# Mutating a minibinder against a Bacteroidota thioredoxin

The target was a thioredoxin from Bacteroidota.

Target sequence: MKAIQNIEEYNQLIANSNNTPVLLDFYADWCGPCQTLLPTVEKLSKEYEGKVTIQKVNIEAVPELATLHKVRSIPNLVFIKNEKVVNTHIGLASEADLRTNLDTLSN

Starting binder sequence: SVRFDVTPDGFIYTDENGEEEEVPVEYDDDWTLEVIIRSVIFRVMQVVRKVMGLKSKERKKQIYRQLSSEITKKFKAGESATVIIEQ

Computed backbone of the complex, before any changes:
């Protein structure tokens, strides 16, 4: 699963969201719940390849993206379609809940 | 060391010189206590990184665990939390 490195990569991802929806996983290395969630998101990123582009954002490495999305808690999952945020999820999520949200996003 | 006096609505940060700063934390009406606690911890960690110049991943994890344990315990009891973080 790719980690977004800067605002320019984010802008390209948003532009491409007109073709393929996006899930962003906002995290930090010191965040225990974030580390618990990451393996599930990594698994789904491979499974949904070509249907949903799933990438992670380290809030310490790219703090301007956390500000842009008004991230107030982590883990924070942001669902983007057609250049718009269509859903957010704050905190832990089960694989089943993530699959439901990803299937909805990709339809 | 630095001191955080924490409620669900925010915290007062006291630096090594005794200077205080009040930091509000906003939450949505439908947030659970668990989400509120994580949001408060998120904002405290932003201040900790800014003022302490955190250098190691392991030290950041230790601080997160301390905040999580102490704040959760107090908030579940309906109380505010005072957390002292050693530099």
């Amino acid at each position: 699963m790719k980690a977004i490195q800067n605002i320019e990569e984010y802008n390209q991802l948003i532009a491409n969201s007109n073709n393929t929806p996006v899930l962003l996983d906002f995290y930090a290395d010191w965040c225990g719940p974030c580390q618990t969630l990451l393996p599930t998101v990594e698994k789904l990123s491979k499974e949904y390849e070509g249907k949903v582009t799933i990438q992670k954002v380290n809030i310490e490495a790219v703090p301007e993206l956390a500000t842009l999305h008004k991230v107030r808690s982590i883990p924070n999952l942001v669902f983007i379609k057609n250049e718009k945020v269509v859903n957010t999820h704050i905190g832990l999520a089960s694989e089943a809940d993530l699959r439901t949200n990803l299937d909805t996003l990709s339809n | 060391s630095v001191r955080f006096d924490v409620t669900p609505d925010g915290f007062i940060y006291t630096d090594e010189n005794g200077e205080e700063e009040e930091v509000p934390v906003e939450y949505d009406d439908d947030w659970t206590l668990e989400v509120i606690i994580r949001s408060v911890i998120f904002r405290v960690m932003q201040v900790v990184r800014k003022v302490m110049g955190l250098k190691s991943k392991e030290r950041k994890k230790q601080i997160y665990r301390q905040l999580s344990s102490e704040i959760t315990k107090k908030f579940k009891a309906g109380e505010s939390a005072t957390v002292i973080i050693e530099q």

Nothing here was measured in the lab: all structures and binding effects are computational predictions.

## S39->Q + K60->L

In the binder's first helix, S39 hydrogen-bonded to the backbone of target R72. In its second, K60 lay against target W30 and formed a salt bridge with target E60.

The model said S39->Q + K60->L greatly weakened the interface, so the starting design stayed. The mutant had no reliable bound structure. Crowding at position 39 and loss of the salt bridge were both plausible causes.

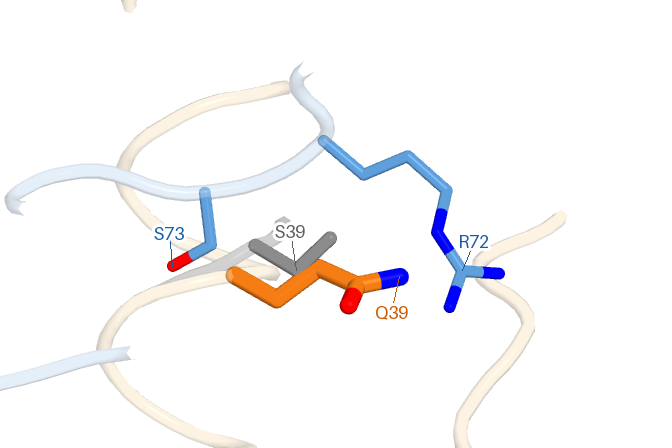
S39->Q near target R72 and S73, with the old side chain gray, the new one orange and target residues blue. Each close-up shows one of several predicted models, with close polar atoms joined by dashes; the text counts only contacts that most of the models share.

## K57->N + Y64->M

Both sites lay in the binder's second helix, where K57 touched target D29 and Y64 covered target W30, C31 and P33.

Relative to the starting design, the mutant was predicted to bind about equally well, and it was not kept. N57 only grazed the target, while M64 held on to target W30, which binder R49 now also touched. Keeping that tryptophan covered may have been enough.

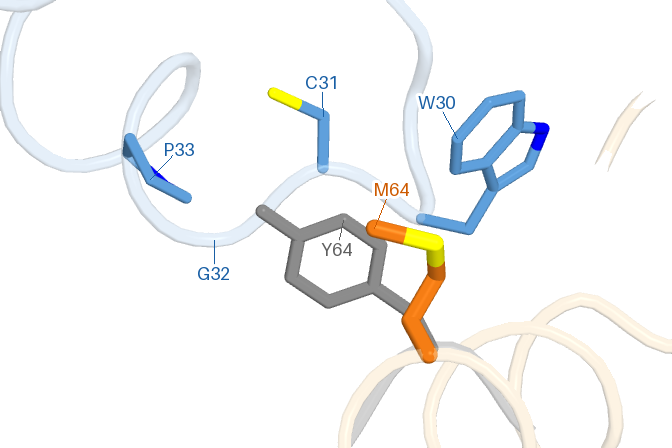
Y64->M beside target W30, C31, G32 and P33.

## M45->S

Binder M45, in the first helix, rested against target W30. Once serine replaced it, the binder was expected to bind far more loosely, and the mutation was dropped. No convincing complex emerged. A short, polar serine probably could not cover the indole ring as methionine had.

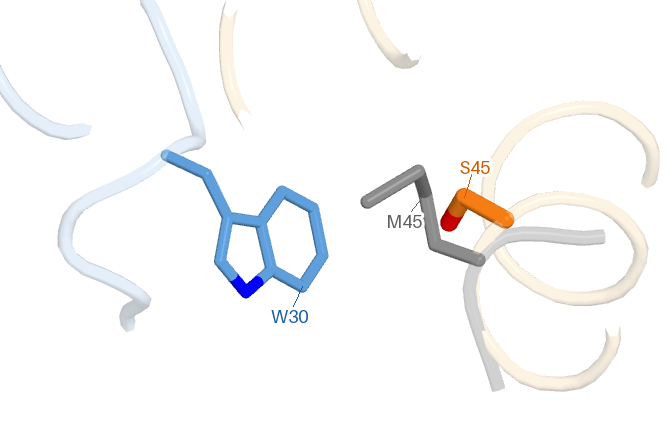
M45->S next to target W30.

## S39->E + K60->D

This mutant put acids in place of binder S39, which bonded to target R72's backbone, and binder K60, which met target W30 and E60.

With both mutations made, predicted binding fell sharply, and neither was kept. The binder could not be placed with confidence. Its new D60 may have repelled target E60, and glutamate may have been too large for position 39.

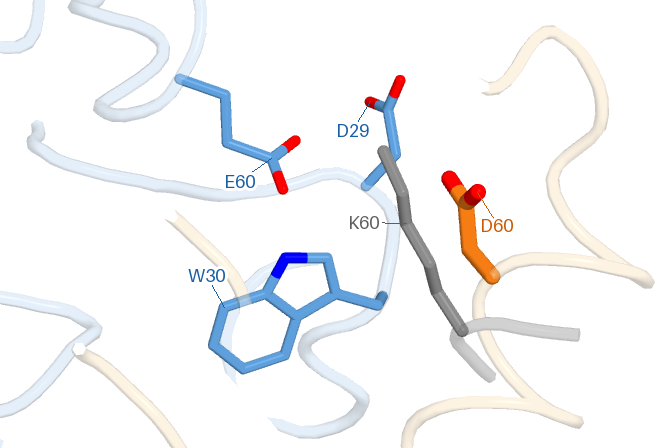
Binder K60->D with target D29, W30 and E60.

## Y27->E

Y27 sat in a binder loop, just brushing target R72. The computed consequence of Y27->E for complex formation was a gain, making this the best design so far.

E27 also made little contact, but its neighbor E26 gained a backbone hydrogen bond with target R72. A small loop shift, or extra negative charge near the arginine, might have helped.

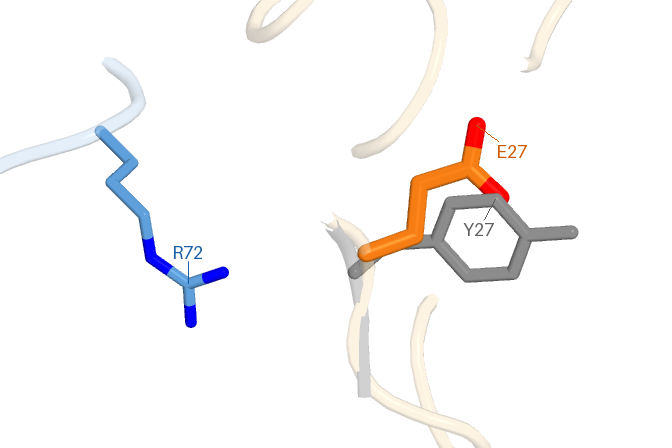
Y27->E near target R72.

## K61->L + Y64->I

Binder K61 and Y64 both leaned on target W30 from the second helix, with Y64 also reaching target C31 and P33.

According to the model, K61->L + Y64->I weakened the interface severely, and the pair was discarded. There was no trustworthy pose to inspect. Since methionine had been tolerated at 64, the likelier problems were isoleucine's branched shape or the loss of K61.

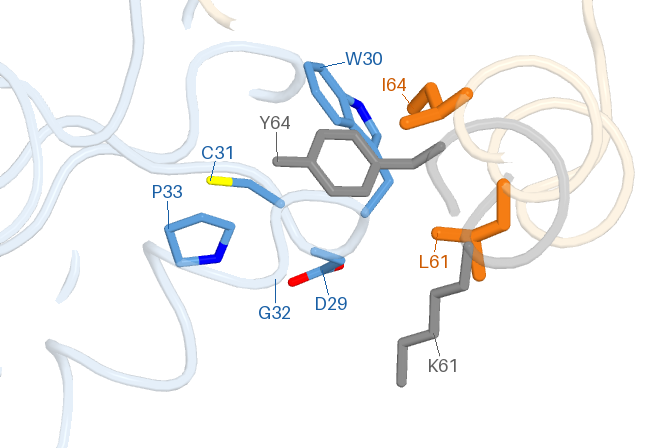
K61->L + Y64->I around target W30, C31 and P33.

## V35->Q + S39->A

Along the binder's first helix, V35 touched target I90, and S39 bonded to the backbone of target R72.

Compared with the best design so far, V35->Q + S39->A made a far better predicted binder, and both mutations were carried forward. Q35 hydrogen-bonded to the backbone of target I90, while A39 only skimmed target R72 and S73. The bonds from binder S39 and E26 disappeared. Glutamine's reach and amide plausibly suited the target's strand, and alanine a tight space, but their contributions could not be separated.

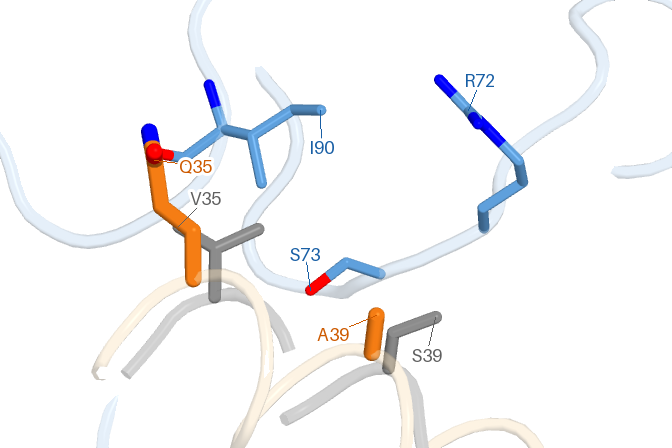
V35->Q + S39->A with target R72, S73 and I90.

## Q35->M + R49->E

Binder Q35 held the backbone of target I90. Farther along the same helix, R49 touched target W30 and formed a salt bridge with target E60.

Once Q35->M + R49->E was in place, modelled binding was much looser, and the mutant was set aside. Its pose was uncertain, but chemistry suggested two causes: methionine lacks glutamine's hydrogen-bonding amide, and E49 would face the like charge of target E60.

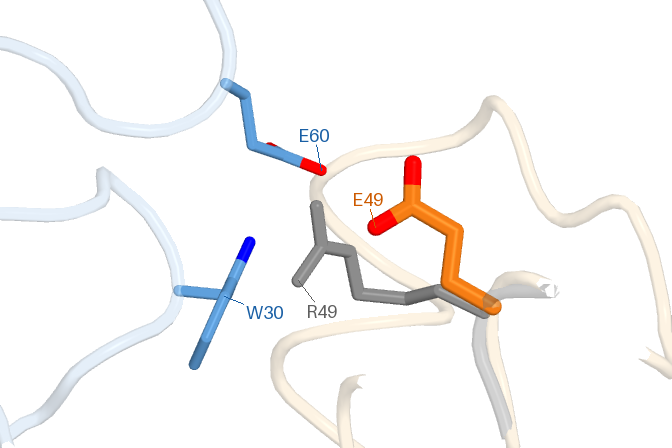
R49->E near target W30 and E60, with the mutant laid onto the earlier design's pose.

## W31->Y + K61->R

The binder's loop residue W31 lay against target R72 and I90, and its K61 against target W30.

Making these two conservative swaps lowered predicted binding, so neither was retained. Y31 still touched target I90 and hydrogen-bonded to target R72, and R61 still met target W30. Losing the broader ring may have mattered, though the contacts gave no clear explanation.

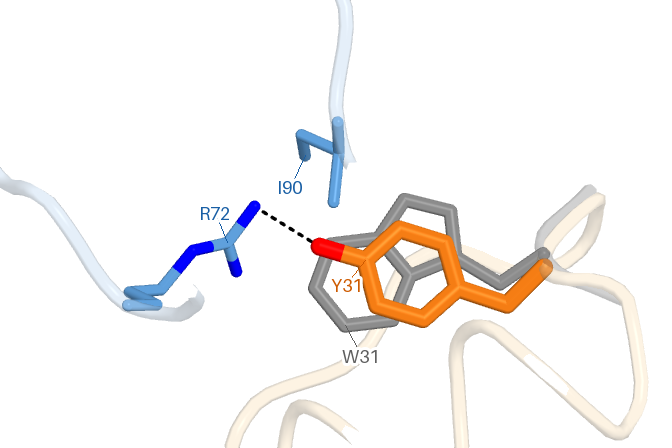
Binder W31->Y beside target R72 and I90.

## R38->N + F42->S

Binder R38 touched target P33. One helical turn on, F42 nestled among target I59, V71, R72, S73 and I74.

The predicted result of R38->N + F42->S was a loss, and the best design so far stood. Both new side chains made only glancing contact, although binder W31 and Q35 picked up contacts with target S73. Those gains probably could not make up for vacating phenylalanine's largely hydrophobic site.

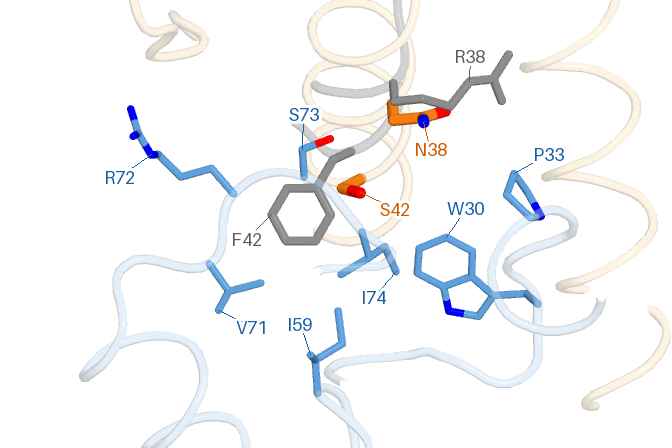
R38->N + F42->S facing target P33, I59 and V71 through I74.

## E27->Y + R38->Q

This mutant restored tyrosine at binder position 27, where glutamate had brushed target R72, and replaced binder R38, which rested on target P33.

The model said the pair strengthened the interface, and it became the best design so far. Y27 stayed peripheral, Q38 lightly touched target P33, S73 and I74, and binder W31 gained contact with target S73. Because Y27->E alone had helped earlier, R38->Q was the likelier contributor, perhaps by removing positive charge from the region facing target R72.

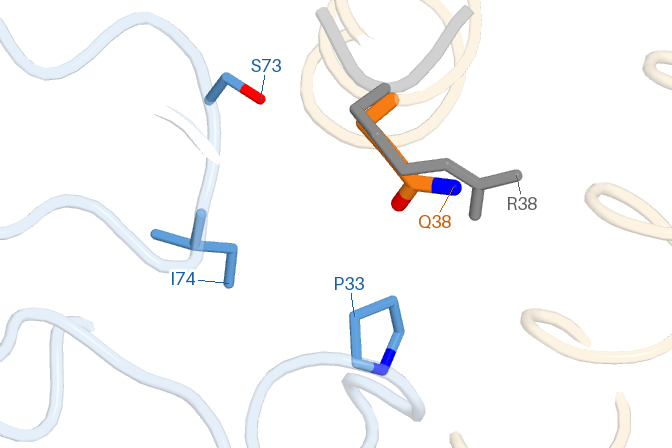
R38->Q near target P33, S73 and I74.

## F42->Y + M45->V

Binder F42 filled the site formed by target I59 and V71 through I74, while binder M45 covered target W30.

Against the best design so far, F42->Y + M45->V gave a poorer predicted binder and was rejected. Both new residues kept the old partners, but binder R49 lost touch with target W30. Burying a hydroxyl or shortening the side chain at 45 could each have carried a cost.

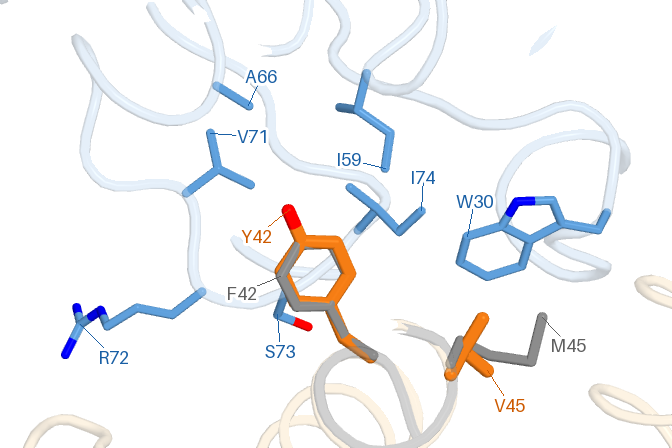
F42->Y + M45->V among target W30, I59 and V71 through I74.

## V48->M + R49->I

In the binder's first helix, V48 had no consistent target contact, while R49 touched target W30 and paired with target E60.

With V48->M + R49->I installed, the binder was expected to bind about as before, and the mutations were not carried on. M48 found no steady partner. I49 lost the salt bridge but stayed on target W30, now joined by binder F42. The salt bridge seemed replaceable, at least by a hydrophobic contact.

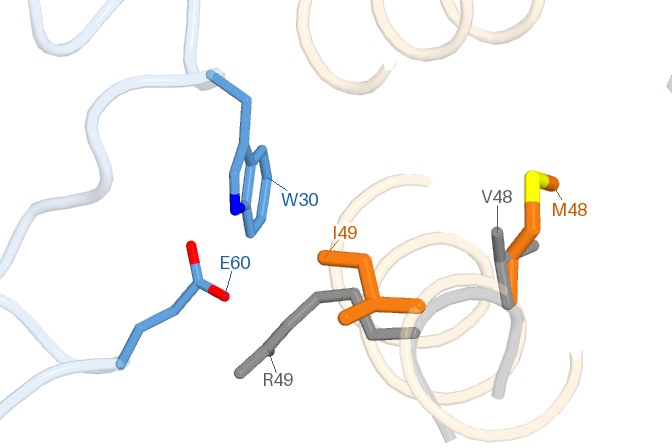
V48->M + R49->I with target W30 and E60.

## D28->A + F42->M

Binder D28 formed a salt bridge from its loop to target R72, and binder F42 sat against target I59 and V71 through I74.

When D28->A + F42->M was made, computed binding went down, and the pair was dropped. A28 had no lasting contact, M42 kept phenylalanine's partners, and binder Q35 and A39 gained backbone hydrogen bonds with target S73. The missing charge pair, the missing ring or both apparently outweighed those gains.

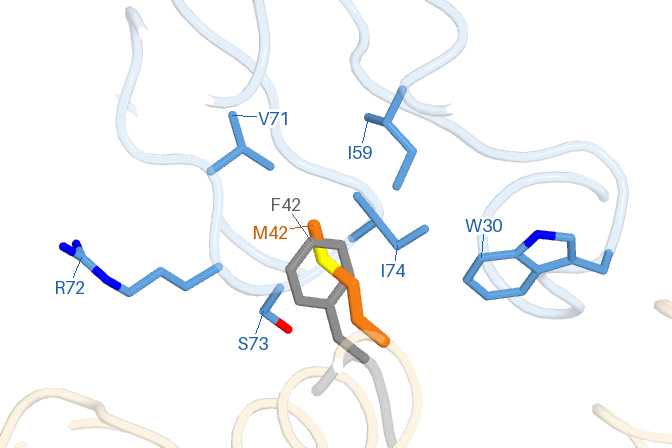
F42->M amid target W30, I59 and V71 through I74.

## Q38->I + F42->I

Binder Q38 only skirted target P33, S73 and I74, whereas binder F42 pressed into the site between target I59 and the loop carrying R72.

The modelled consequence of placing isoleucine at both was a large loss, and neither was kept. No dependable pose was found. Isoleucine branches close to the backbone, which may have crowded this face of the helix.

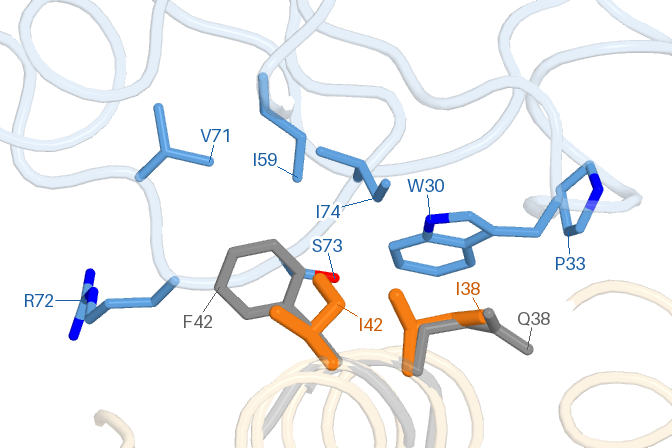
Q38->I + F42->I near target P33, I59 and V71 through I74, with the mutant laid onto the earlier design's pose.

## M45->Y

Here an aromatic ring replaced binder M45 against target W30. The model indicated a much weaker interface, so methionine stayed.

Y45 still met target W30, but binder R49 no longer did, and binder F42 traded its contact with target V71 for one with W30. The bulky ring seemed to disturb its neighbors.

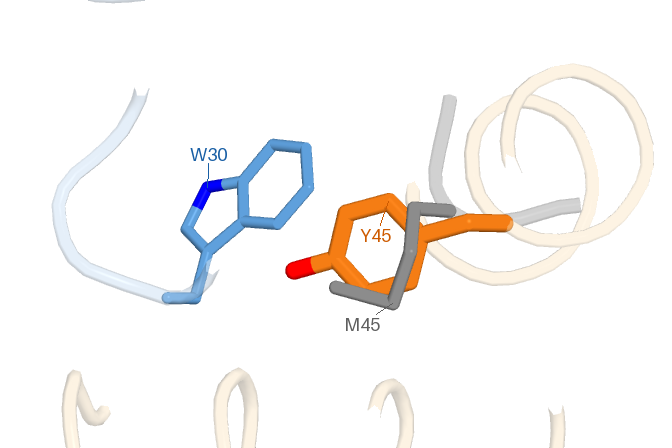
M45->Y against target W30.

## M45->I + K61->S

Binder M45 and K61 touched target W30 from different helices. Relative to the best design so far, M45->I + K61->S made a far poorer predicted binder and was discarded.

I45 kept its contact, but S61 scarcely reached target D29 and W30, and binder R49 slipped off the tryptophan. Thinner coverage of that ring was a likely cause, though neither mutation could be singled out.

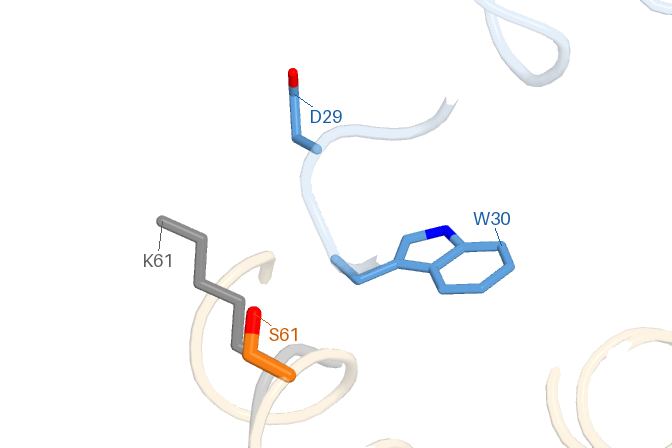
K61->S near target D29 and W30.

## M45->E

This mutation swapped binder M45, on target W30, for a charged side chain of similar length. With it, predicted binding dropped, and methionine was retained.

E45 still lay against the ring, but binder R49 lost its packing against target W30 and E60. Glutamate's length may explain why it cost less than serine had, while its charge probably suited the site poorly.

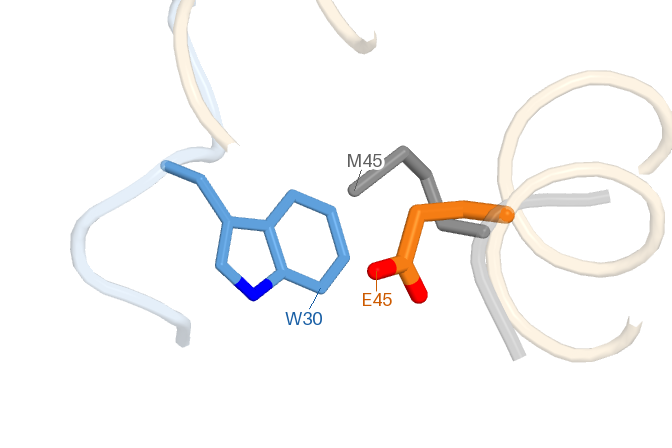
M45->E beside target W30.

## V35->Q + R38->Q + S39->A

The best design overall carried these three mutations, with position 27 back at tyrosine. It was predicted to bind far better than the start, through a confidently modelled interface.

Final binder sequence: SVRFDVTPDGFIYTDENGEEEEVPVEYDDDWTLEQIIQAVIFRVMQVVRKVMGLKSKERKKQIYRQLSSEITKKFKAGESATVIIEQ

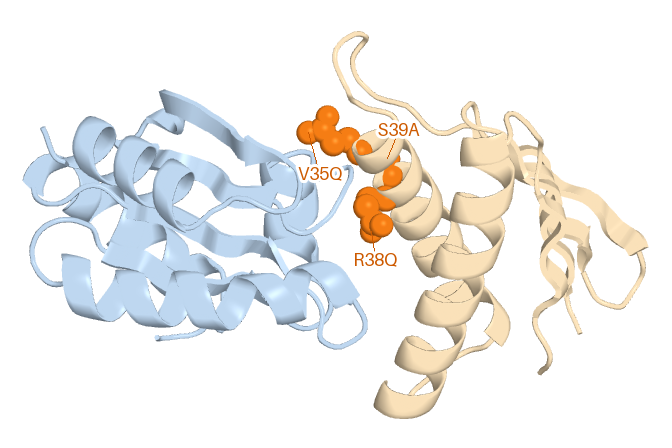
The final complex, with the target pale blue, the binder pale orange and the side chains that differ from the start as orange spheres.

## What this target wants from a binder

The predictions favored two hydrophobic anchors. One was binder F42, set against target I59 and V71 through I74. Every mutant that replaced it fared worse, although each carried a second mutation. The other was a cluster of binder M45, R49, K60, K61 and Y64 around target W30. The evidence was cleanest at 45, where flexible, nonpolar methionine beat small, aromatic and acidic replacements.

Along the binder's first helix, the favored combination was glutamine at 35 to bond with target I90's backbone, neutral glutamine at 38 and a small residue at 39. At the edges, the best design kept binder W31 against target R72, S73 and I90, plus salt bridges from binder D28 to target R72 and from binder K60 to target E60.

Binder positions 48, 49, 57 and 64 tolerated some change. The predictions argued for avoiding long side chains at 39, acids facing target E60, isoleucine or valine at 42 and 45, and replacements for K61, though all of those warnings came from paired mutations.